User: Which surface does this antibody Fv cover on its target, a NIPSNAP family protein from an Actinomycetes bacterium?

Target sequence: MKTTQLRRYEIQPGAMDAFVEWFSGPLVTARTAHGFHPESAFVDSRENLFFWVVSHEGAEDEFLAAEKIYEESAERALAFESYPGTITAKQASIVRPIPV

Starting Fv: VH: EVQLQQSGPELVQPGASVKISCKTSGYTFTVYIMHWVKQSHGKSLEWIGGIDPENDYASYKQSFKDKATLTVDKSSSTAYMELNSLTSEDSAVYYCATDRGAYWGQGTLVTVSA VL: DILLTQSPAILSVSPGERVSFSCRASQSIESYLHWFQQRINGSPRLLIEYASRLASGIPSRFSGSGSGTDFTLTINSVESEDIADYYCQQIYAPPSTFGSGTKLEIK

Backbone model:
């Protein structure tokens, strides 16, 4: 059983390239060290939006427990040392993937 | 209902420090960047800086970089701004605001008297 | 820093009149401009976000237009409760900046 989360970020205009570089390297590295799997990621350059989908094995309560451990982890702290500070707003939702 | 409740007015002497609190309720504290804004009497608004409560990342307008320190306490859903080395030019109303200005605190008057 | 120039400094109109506020940016900010109302002794209140999107709970007599460098806030039919200062803010590039404001007075 797998729990999936959709994340939507608003990114400071002009800062998307720096954000994507950080996301694809340090952030993905820290997330995967804690069993989180980035499923997909998308940029809307016109509206300065970034979307990504992340999953973790287990039910929703197991997802949330793993996320809390990750948030307090040394791996996350290391990733955020290079965070460019470009996210201006964010939303997250637990979602159910559908076959397409 | 979203509320941002700021600490009360401060009357302080030059050279002192002050720490203003902004207690939030009615939303998930970590979802929005918390911004701080200065308004001197009869003047416009001036952005001081912002802090992301999820990751503690703070950014500042250059002129406030050595003046202001932004912090958060997730356990109490409260944001803080500390102003140091106060002068009469720091006398103003200070606001916290979130969700890109959809929600504002009531303001905290800081008066620095000679 | 991006300078926002608001004009005029004071608008004086009669109830029911249409009024427009101008905000000009020193460089293109696309549509990354917000409008705020501030009544005497009050906190700022978001009216318009992203140049033209009416904020939640704001009366439909308020509207915003423009992009690039020239932006306009319009009150279609001014009411006495609209007595306030009005500010524009750019959120395009740090540091975020505000205009100097336009005071609305009712004759």
């Amino acid at each position: 059983m797998k729990t999936t989360q959709l994340r939507r970020y608003e990114i400071q205009p002009g800062a998307m390239d720096a954000f994507v570089e950080w996301f694809s390297g340090p952030l993905v590295t820290a997330r995967t060290a804690h069993g989180f799997h980035p499923e997909s990621a998308f940029v809307d350059s016109r509206e300065n939006l970034f979307f990504w989908v992340v999953s973790h094995e287990g039910a929703e309560d197991e997802f949330l427990a793993a996320e809390k451990i990750y948030e307090e982890s040394a791996e996350r702290a290391l990733a955020f040392e290079s965070y460019p500070g470009t996210i201006t707003a964010k939303q997250a939702s637990i979602v159910r993937p559908i076959p397409v | 209902e979203v509320q941002l409740q700021q600490s009360g007015p401060e009357l302080v002497q030059p050279g002192a420090s002050v720490k203003i609190s902004c207690k939030t309720s009615g939303y998930t504290f970590t979802v929005y960047i918390m911004h701080w804004v200065k308004q001197s009497h009869g003047k416009s608004l001036e952005w001081i800086g912002g802090i992301d409560p999820e990751n503690d990342y703070a950014s500042y307008k250059q002129s406030f970089k050595d003046k202001a320190t932004l912090t958060v306490d997730k356990s109490s859903s409260t944001a803080y701004m500390e102003l140091n080395s106060l002068t009469s030019e720091d006398s103003a109303v200070y606001y916290c605001a979130t969700d890109r200005g959809a929600y504002w605190g009531q303001g905290t008057l800081v008066t620095v008297s000679a | 820093d991006i300078l926002l120039t608001q004009s005029p400094a004071i608008l004086s109109v009669s109830p029911g009149e249409r009024v427009s506020f101008s905000c000009r940016a020193s460089q293109s900010i696309e549509s990354y401009l917000h409008w705020f109302q501030q009544r005497i002794n009050g906190s700022p209140r978001l009216l318009i976000e992203y140049a033209s999107r009416l904020a939640s709970g704001i009366p439909s007599r308020f509207s915003g237009s423009g992009s690039g460098t020239d932006f306009t806030l319009t009150i279609n039919s001014v009411e006495s409760e609209d007595i306030a200062d009005y500010y524009c803010q750019q959120i395009y590039a740090p540091p975020s900046t505000f205009g100097s404001g336009t005071k609305l007075e009712i004759k």

Expert: The heavy chain covers strand residues Thr88 and Lys90, helix residues Arg76 and Phe80, and the loop at Tyr83. The light chain meets Gln12, Pro13 and Asn48, and both chains reach Glu10. Binder residues are labelled heavy or light and numbered sequentially along each chain; all others are the target's. Every structure and effect on binding here is computed from a model of the interface, not measured.

User: What do heavy Tyr57Gln and Arg100Lys do?

Expert: They are predicted to weaken binding. Heavy Tyr57 in CDR-H2 rests against Tyr83 and Gly85, and heavy Arg100 in CDR-H3 forms a salt bridge with Glu10. The variant has no reliable pose, but lysine keeps the charge, so ring packing or arginine's shape may matter.

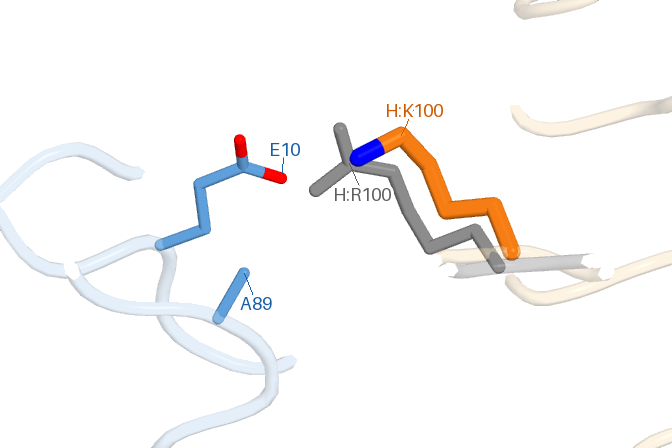
Heavy Arg100Lys near Glu10 and Ala89, overlaid on the earlier pose, with the old side chain gray, the new one orange and target residues blue. Dashes in these pictures mark polar contacts in a single prediction; the text follows the consensus of the predictions, so the two can differ.

User: And heavy Val31Trp with Glu54Tyr?

Expert: The modelled interaction gets weaker. Heavy Val31 in CDR-H1 grazes Lys90, while heavy Glu54 pairs with its charge. Two large rings might crowd this spot, and the salt bridge is forfeited, though the new placement is uncertain.

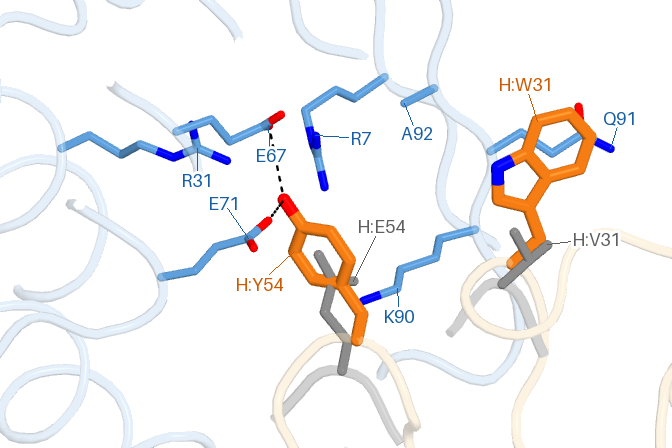
Heavy Glu54Tyr and Val31Trp with Arg7, Glu71 and Lys90.

User: Heavy Ile33Asp with light Pro94Asn?

Expert: Predicted binding weakens. Heavy Ile33 lies against Thr88, and light Pro94 in CDR-L3 against Gln12. No dependable pose emerges; polar replacements may suit these packing roles poorly.

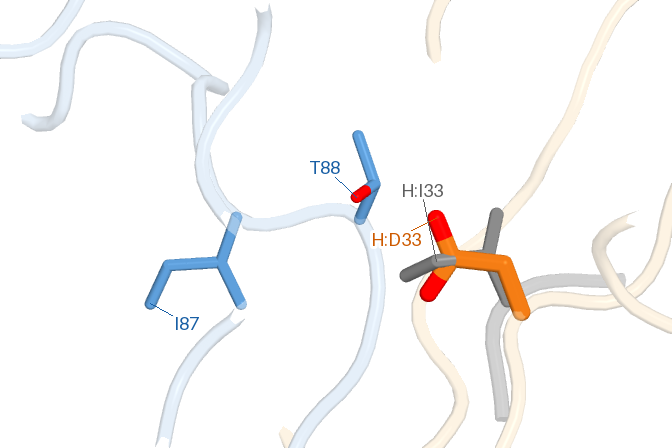
Heavy Ile33Asp with Ile87 and Thr88.

User: What about light Tyr32Val and Ala93Ile?

Expert: These are also predicted to weaken binding. Light Tyr32 in CDR-L1 covers Pro13 and hydrogen-bonds to Asn48, a bond valine's side chain cannot make. Light Ala93 only brushes Gln12, and the model cannot say where isoleucine settles.

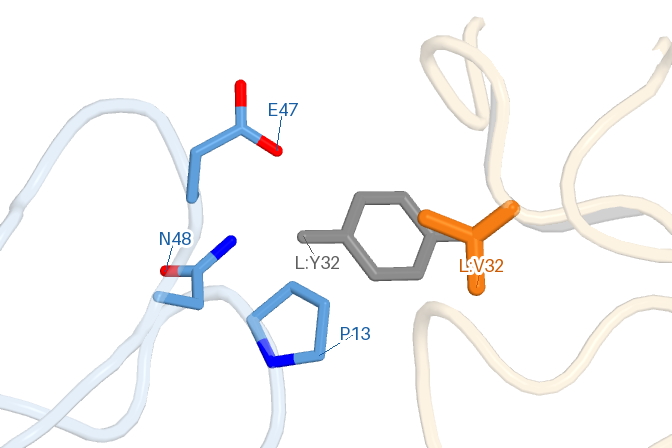
Light Tyr32Val near Pro13 and Asn48, overlaid on the earlier pose.

User: Heavy Phe29Tyr with Asn55Gln?

Expert: The modelled interaction gets much stronger, and this becomes the working design. Heavy Phe29 has no stable contact, whereas tyrosine hydrogen-bonds to Glu60 and packs against Leu64 and Ile94. Heavy Gln55 keeps the Phe80 contact and adds a backbone hydrogen bond with Arg76. Heavy Val31 settles along Lys90 to Ala92, while a few contacts lapse, including heavy Ile33 with Thr88. Either edit could be responsible.

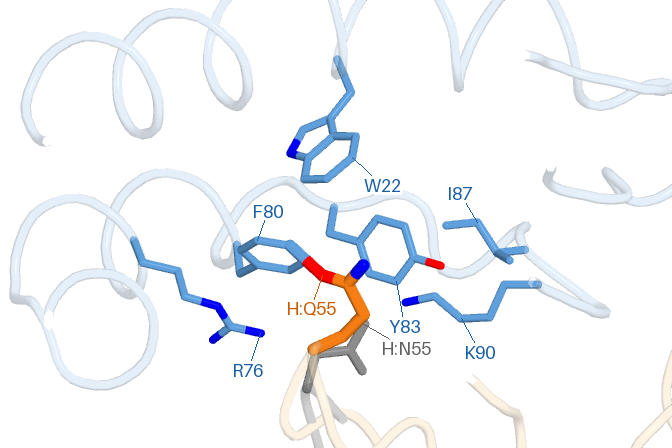
Heavy Asn55Gln with Arg76, Phe80 and Tyr83.

User: What happens with heavy Tyr29Met and Arg100Phe?

Expert: They are predicted to weaken binding greatly, leaving no trustworthy pose. Methionine lacks the hydroxyl that reaches Glu60, and phenylalanine cannot pair with Glu10. Removing a positive charge near Arg8 evidently does not compensate.

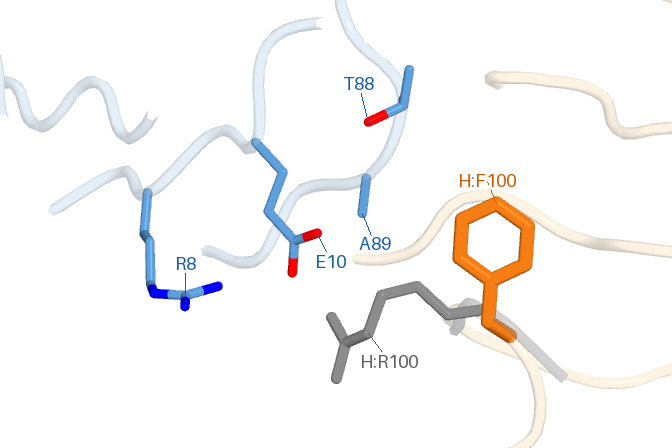
Heavy Arg100Phe with Arg8, Glu10 and Ala89.

User: Heavy Tyr32Glu and Asp52Arg?

Expert: The modelled interaction gets much weaker. Heavy Tyr32 only skims Lys90, but heavy Asp52 forms a salt bridge with it. Arginine would set positive against positive, a plausible cause, though the pose is unresolved.

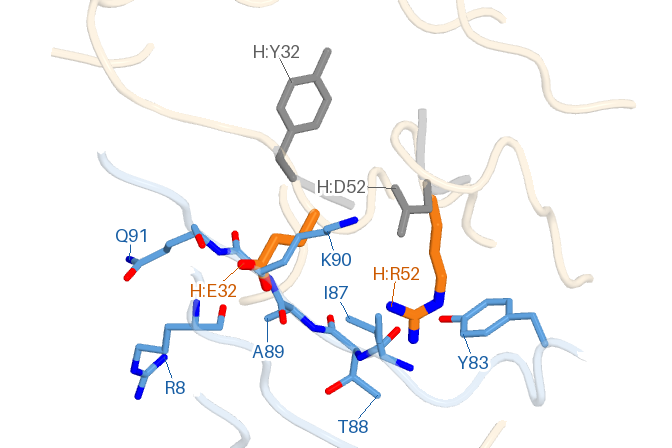
Heavy Asp52Arg and Tyr32Glu near Thr88, Ala89 and Lys90, overlaid on the earlier pose.

User: Heavy His35Asn with Gln55Asn?

Expert: This pair is predicted to strengthen binding greatly, and the working design takes both. Heavy position 35 gives up a faint touch on Thr88. Heavy position 55, asparagine again, keeps Phe80 but loses the Arg76 bond. These contacts do not explain the gain.

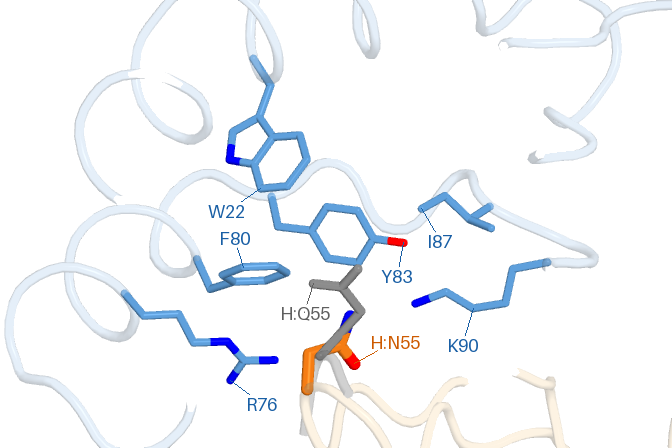
Heavy Gln55Asn with Arg76, Phe80 and Tyr83.

User: How about heavy Val31Ser and Asn55Glu?

Expert: Predicted binding weakens sharply, with no settled pose. Serine offers less surface than valine to Lys90, Gln91 and Ala92, and glutamate may dislike lying against nonpolar Phe80.

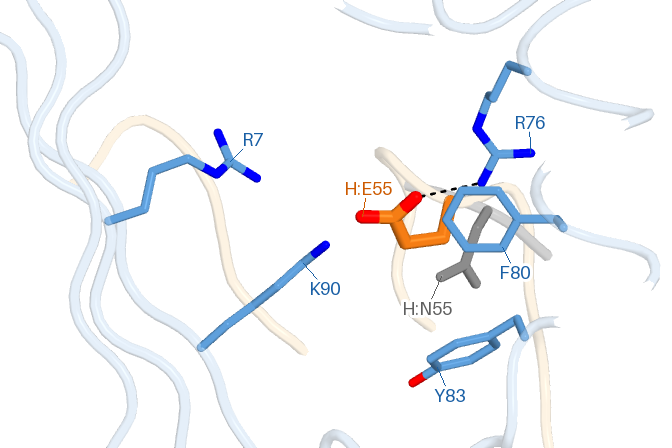
Heavy Asn55Glu with Arg76, Phe80 and Lys90.

User: Heavy Glu54Asp with light Tyr32Leu?

Expert: The modelled interaction gets much weaker. Aspartate preserves the salt bridges heavy Glu54 now makes with Arg7 and Lys90. Leucine still touches Pro13 but loses the Asn48 hydrogen bond, which may be the greater cost.

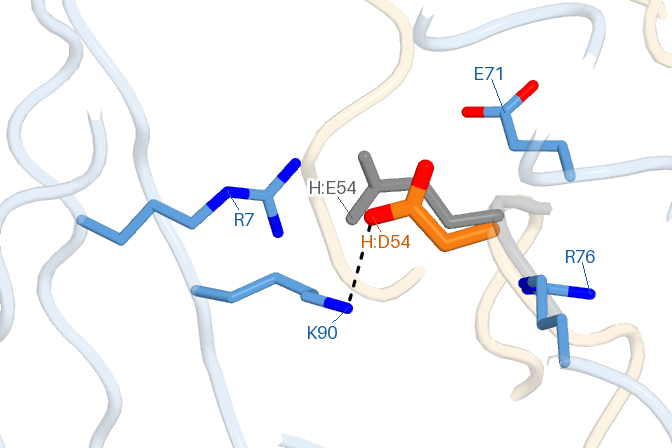
Heavy Glu54Asp with Arg7, Glu71 and Lys90.

User: Heavy Tyr32Asn and Tyr57His?

Expert: They are predicted to weaken binding considerably. Heavy position 32 remains marginal, while histidine keeps Tyr83 but no longer reaches Gly85. Heavy Ile33 and Asp52 also stop packing against Lys90. The smaller ring may cover the loop less well.

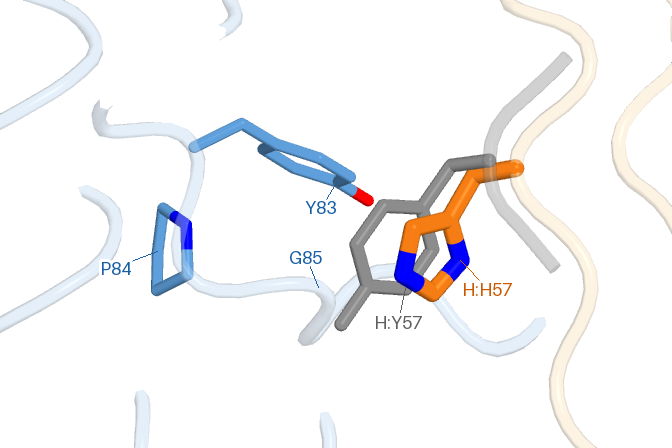
Heavy Tyr57His with Tyr83, Pro84 and Gly85.

User: What about heavy Tyr32Phe and light Tyr92Phe?

Expert: The modelled interaction gets weaker. Each loses only a hydroxyl, and the rings still graze Lys90 and lie against Pro13, respectively. The contacts offer no explanation.

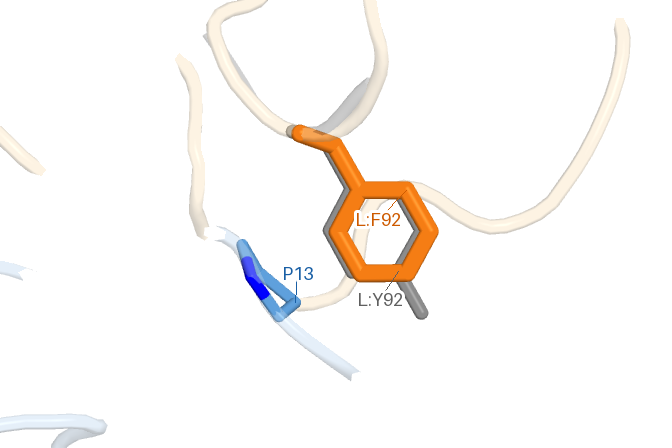
Light Tyr92Phe with Pro13.

User: And heavy Glu54Asp with light Tyr92Phe?

Expert: Predicted binding weakens. The salt bridges persist, light Phe92 adds a backbone hydrogen bond with Gln12, and heavy Ile33 gains Ala89, so the cause is unclear. The loss is smaller than when heavy Asp54 accompanies light Leu32, hinting that the leucine is costly.

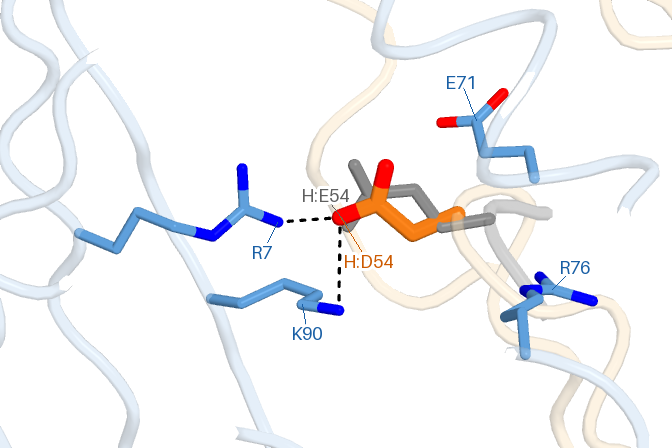
Heavy Glu54Asp with Arg7, Arg76 and Lys90.

User: Heavy Val31Ser with Arg100His?

Expert: The modelled interaction gets far weaker. Serine retains Lys90 but loses Gln91 and Ala92. Histidine hydrogen-bonds to Thr88 instead of forming the Glu10 salt bridge, apparently a poor exchange, though either edit may contribute.

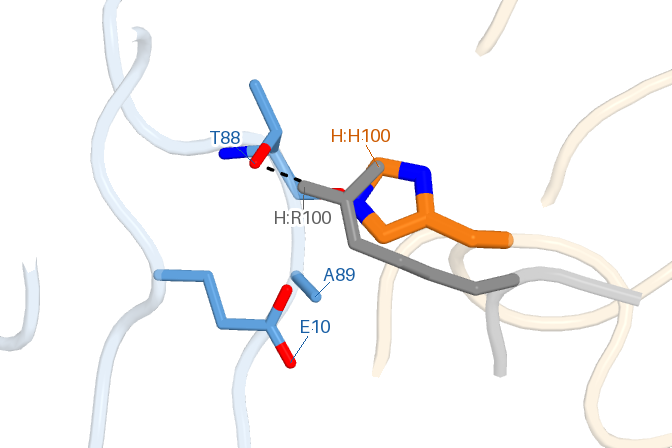
Heavy Arg100His with Glu10, Thr88 and Ala89.

User: Heavy Ile33Tyr and Glu54Gln?

Expert: These are predicted to weaken binding greatly, and the pose is uncertain. Tyrosine may be too bulky where isoleucine meets Lys90. Glutamine removes a negative charge near Glu67 and Glu71, but also forfeits the salt bridges to Arg7 and Lys90.

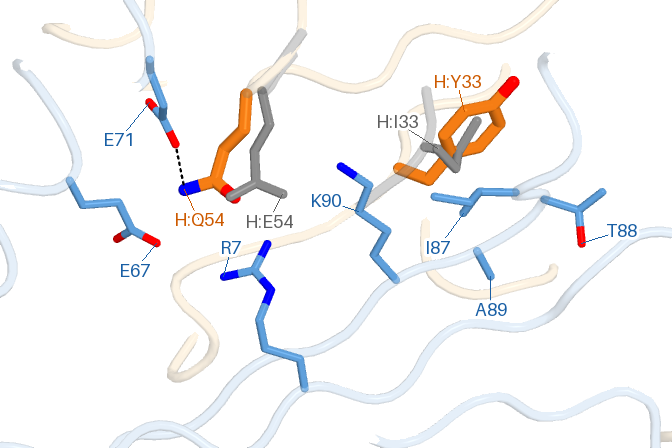
Heavy Glu54Gln and Ile33Tyr with Arg7, Glu71 and Lys90.

User: Heavy Asp99Gly with light Tyr92Trp?

Expert: The modelled interaction gets stronger, and both join the working design. Heavy position 99 has no lasting contact either way. Tryptophan keeps Pro13 and adds the backbone bond with Gln12, although phenylalanine also makes that bond in a losing round. Heavy Tyr29 trades Glu60 for Gln91 and Ser93, and heavy Thr30 bonds to Gln91 as heavy Val31 releases Gln91 and Ala92. A broader ring or a more flexible CDR-H3 could be helping.

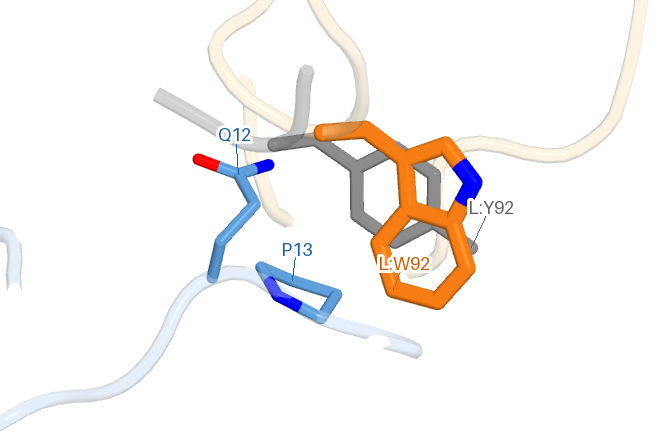
Light Tyr92Trp with Gln12 and Pro13.

User: Heavy Tyr32Gln and Tyr57Leu?

Expert: They are predicted to weaken binding greatly. Heavy Tyr32 now packs against Ala89, and heavy Tyr57 against Tyr83 and Gly85. No convincing pose remains, perhaps because both flat rings are gone.

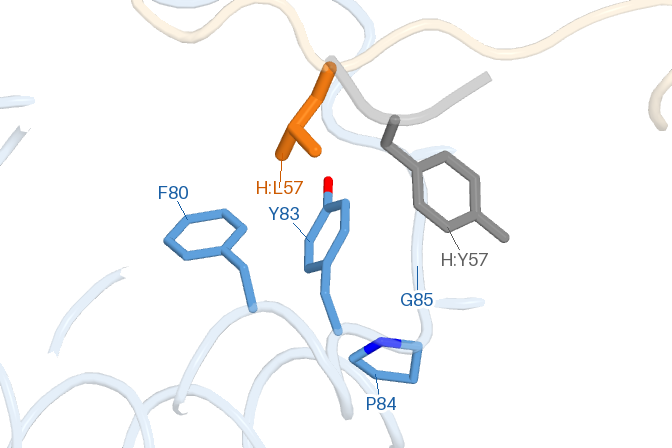
Heavy Tyr57Leu with Phe80, Tyr83 and Gly85.

User: Heavy Tyr29Ser with light Tyr32Asp?

Expert: The modelled interaction gets much weaker. Serine hydrogen-bonds to Gln91 but loses tyrosine's packing there and its bond to Ser93. Aspartate scarcely reaches Pro13 and loses Asn48. Both seem too short.

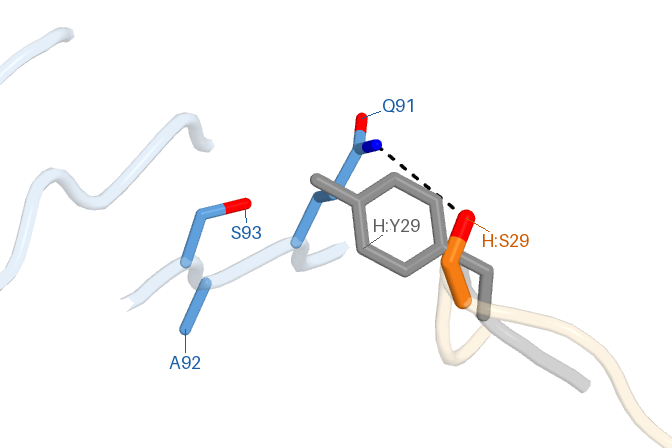
Heavy Tyr29Ser with Gln91, Ala92 and Ser93.

User: Which design comes out best, and what does this target want?

Expert: The best carries heavy Phe29Tyr, His35Asn and Asp99Gly with light Tyr92Trp. It has a confidently modelled interface and is predicted to bind far more strongly than the start.

Final Fv: VH: EVQLQQSGPELVQPGASVKISCKTSGYTYTVYIMNWVKQSHGKSLEWIGGIDPENDYASYKQSFKDKATLTVDKSSSTAYMELNSLTSEDSAVYYCATGRGAYWGQGTLVTVSA VL: DILLTQSPAILSVSPGERVSFSCRASQSIESYLHWFQQRINGSPRLLIEYASRLASGIPSRFSGSGSGTDFTLTINSVESEDIADYYCQQIWAPPSTFGSGTKLEIK

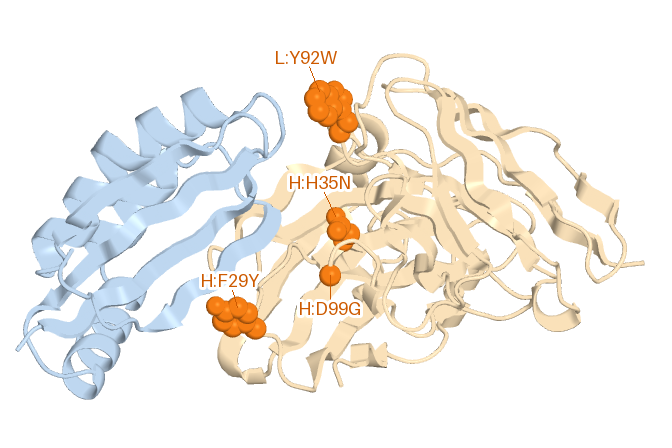
The whole final complex, with the target pale blue, the binder pale orange and side chains that differ from the start as orange spheres.

Because edits come in pairs, individual preferences are inferences. The predictions favor acids at heavy 52 and 54 around Lys90, and arginine at heavy 100 for Glu10. They favor tyrosine at heavy 29 for Gln91 and Ser93, at heavy 32 for Ala89, at heavy 57 for Tyr83 and Gly85, and at light 32 for Pro13 and Asn48, with tryptophan at light 92 also covering Pro13. Compact, uncharged residues complete the fit: heavy Val31 and Ile33 along the strand, heavy Asn55 against Phe80 and light Pro94 against Gln12. They disfavor removing or reversing the paired charges, shrinking the contacting rings, and adding bulk at heavy 31 or 33.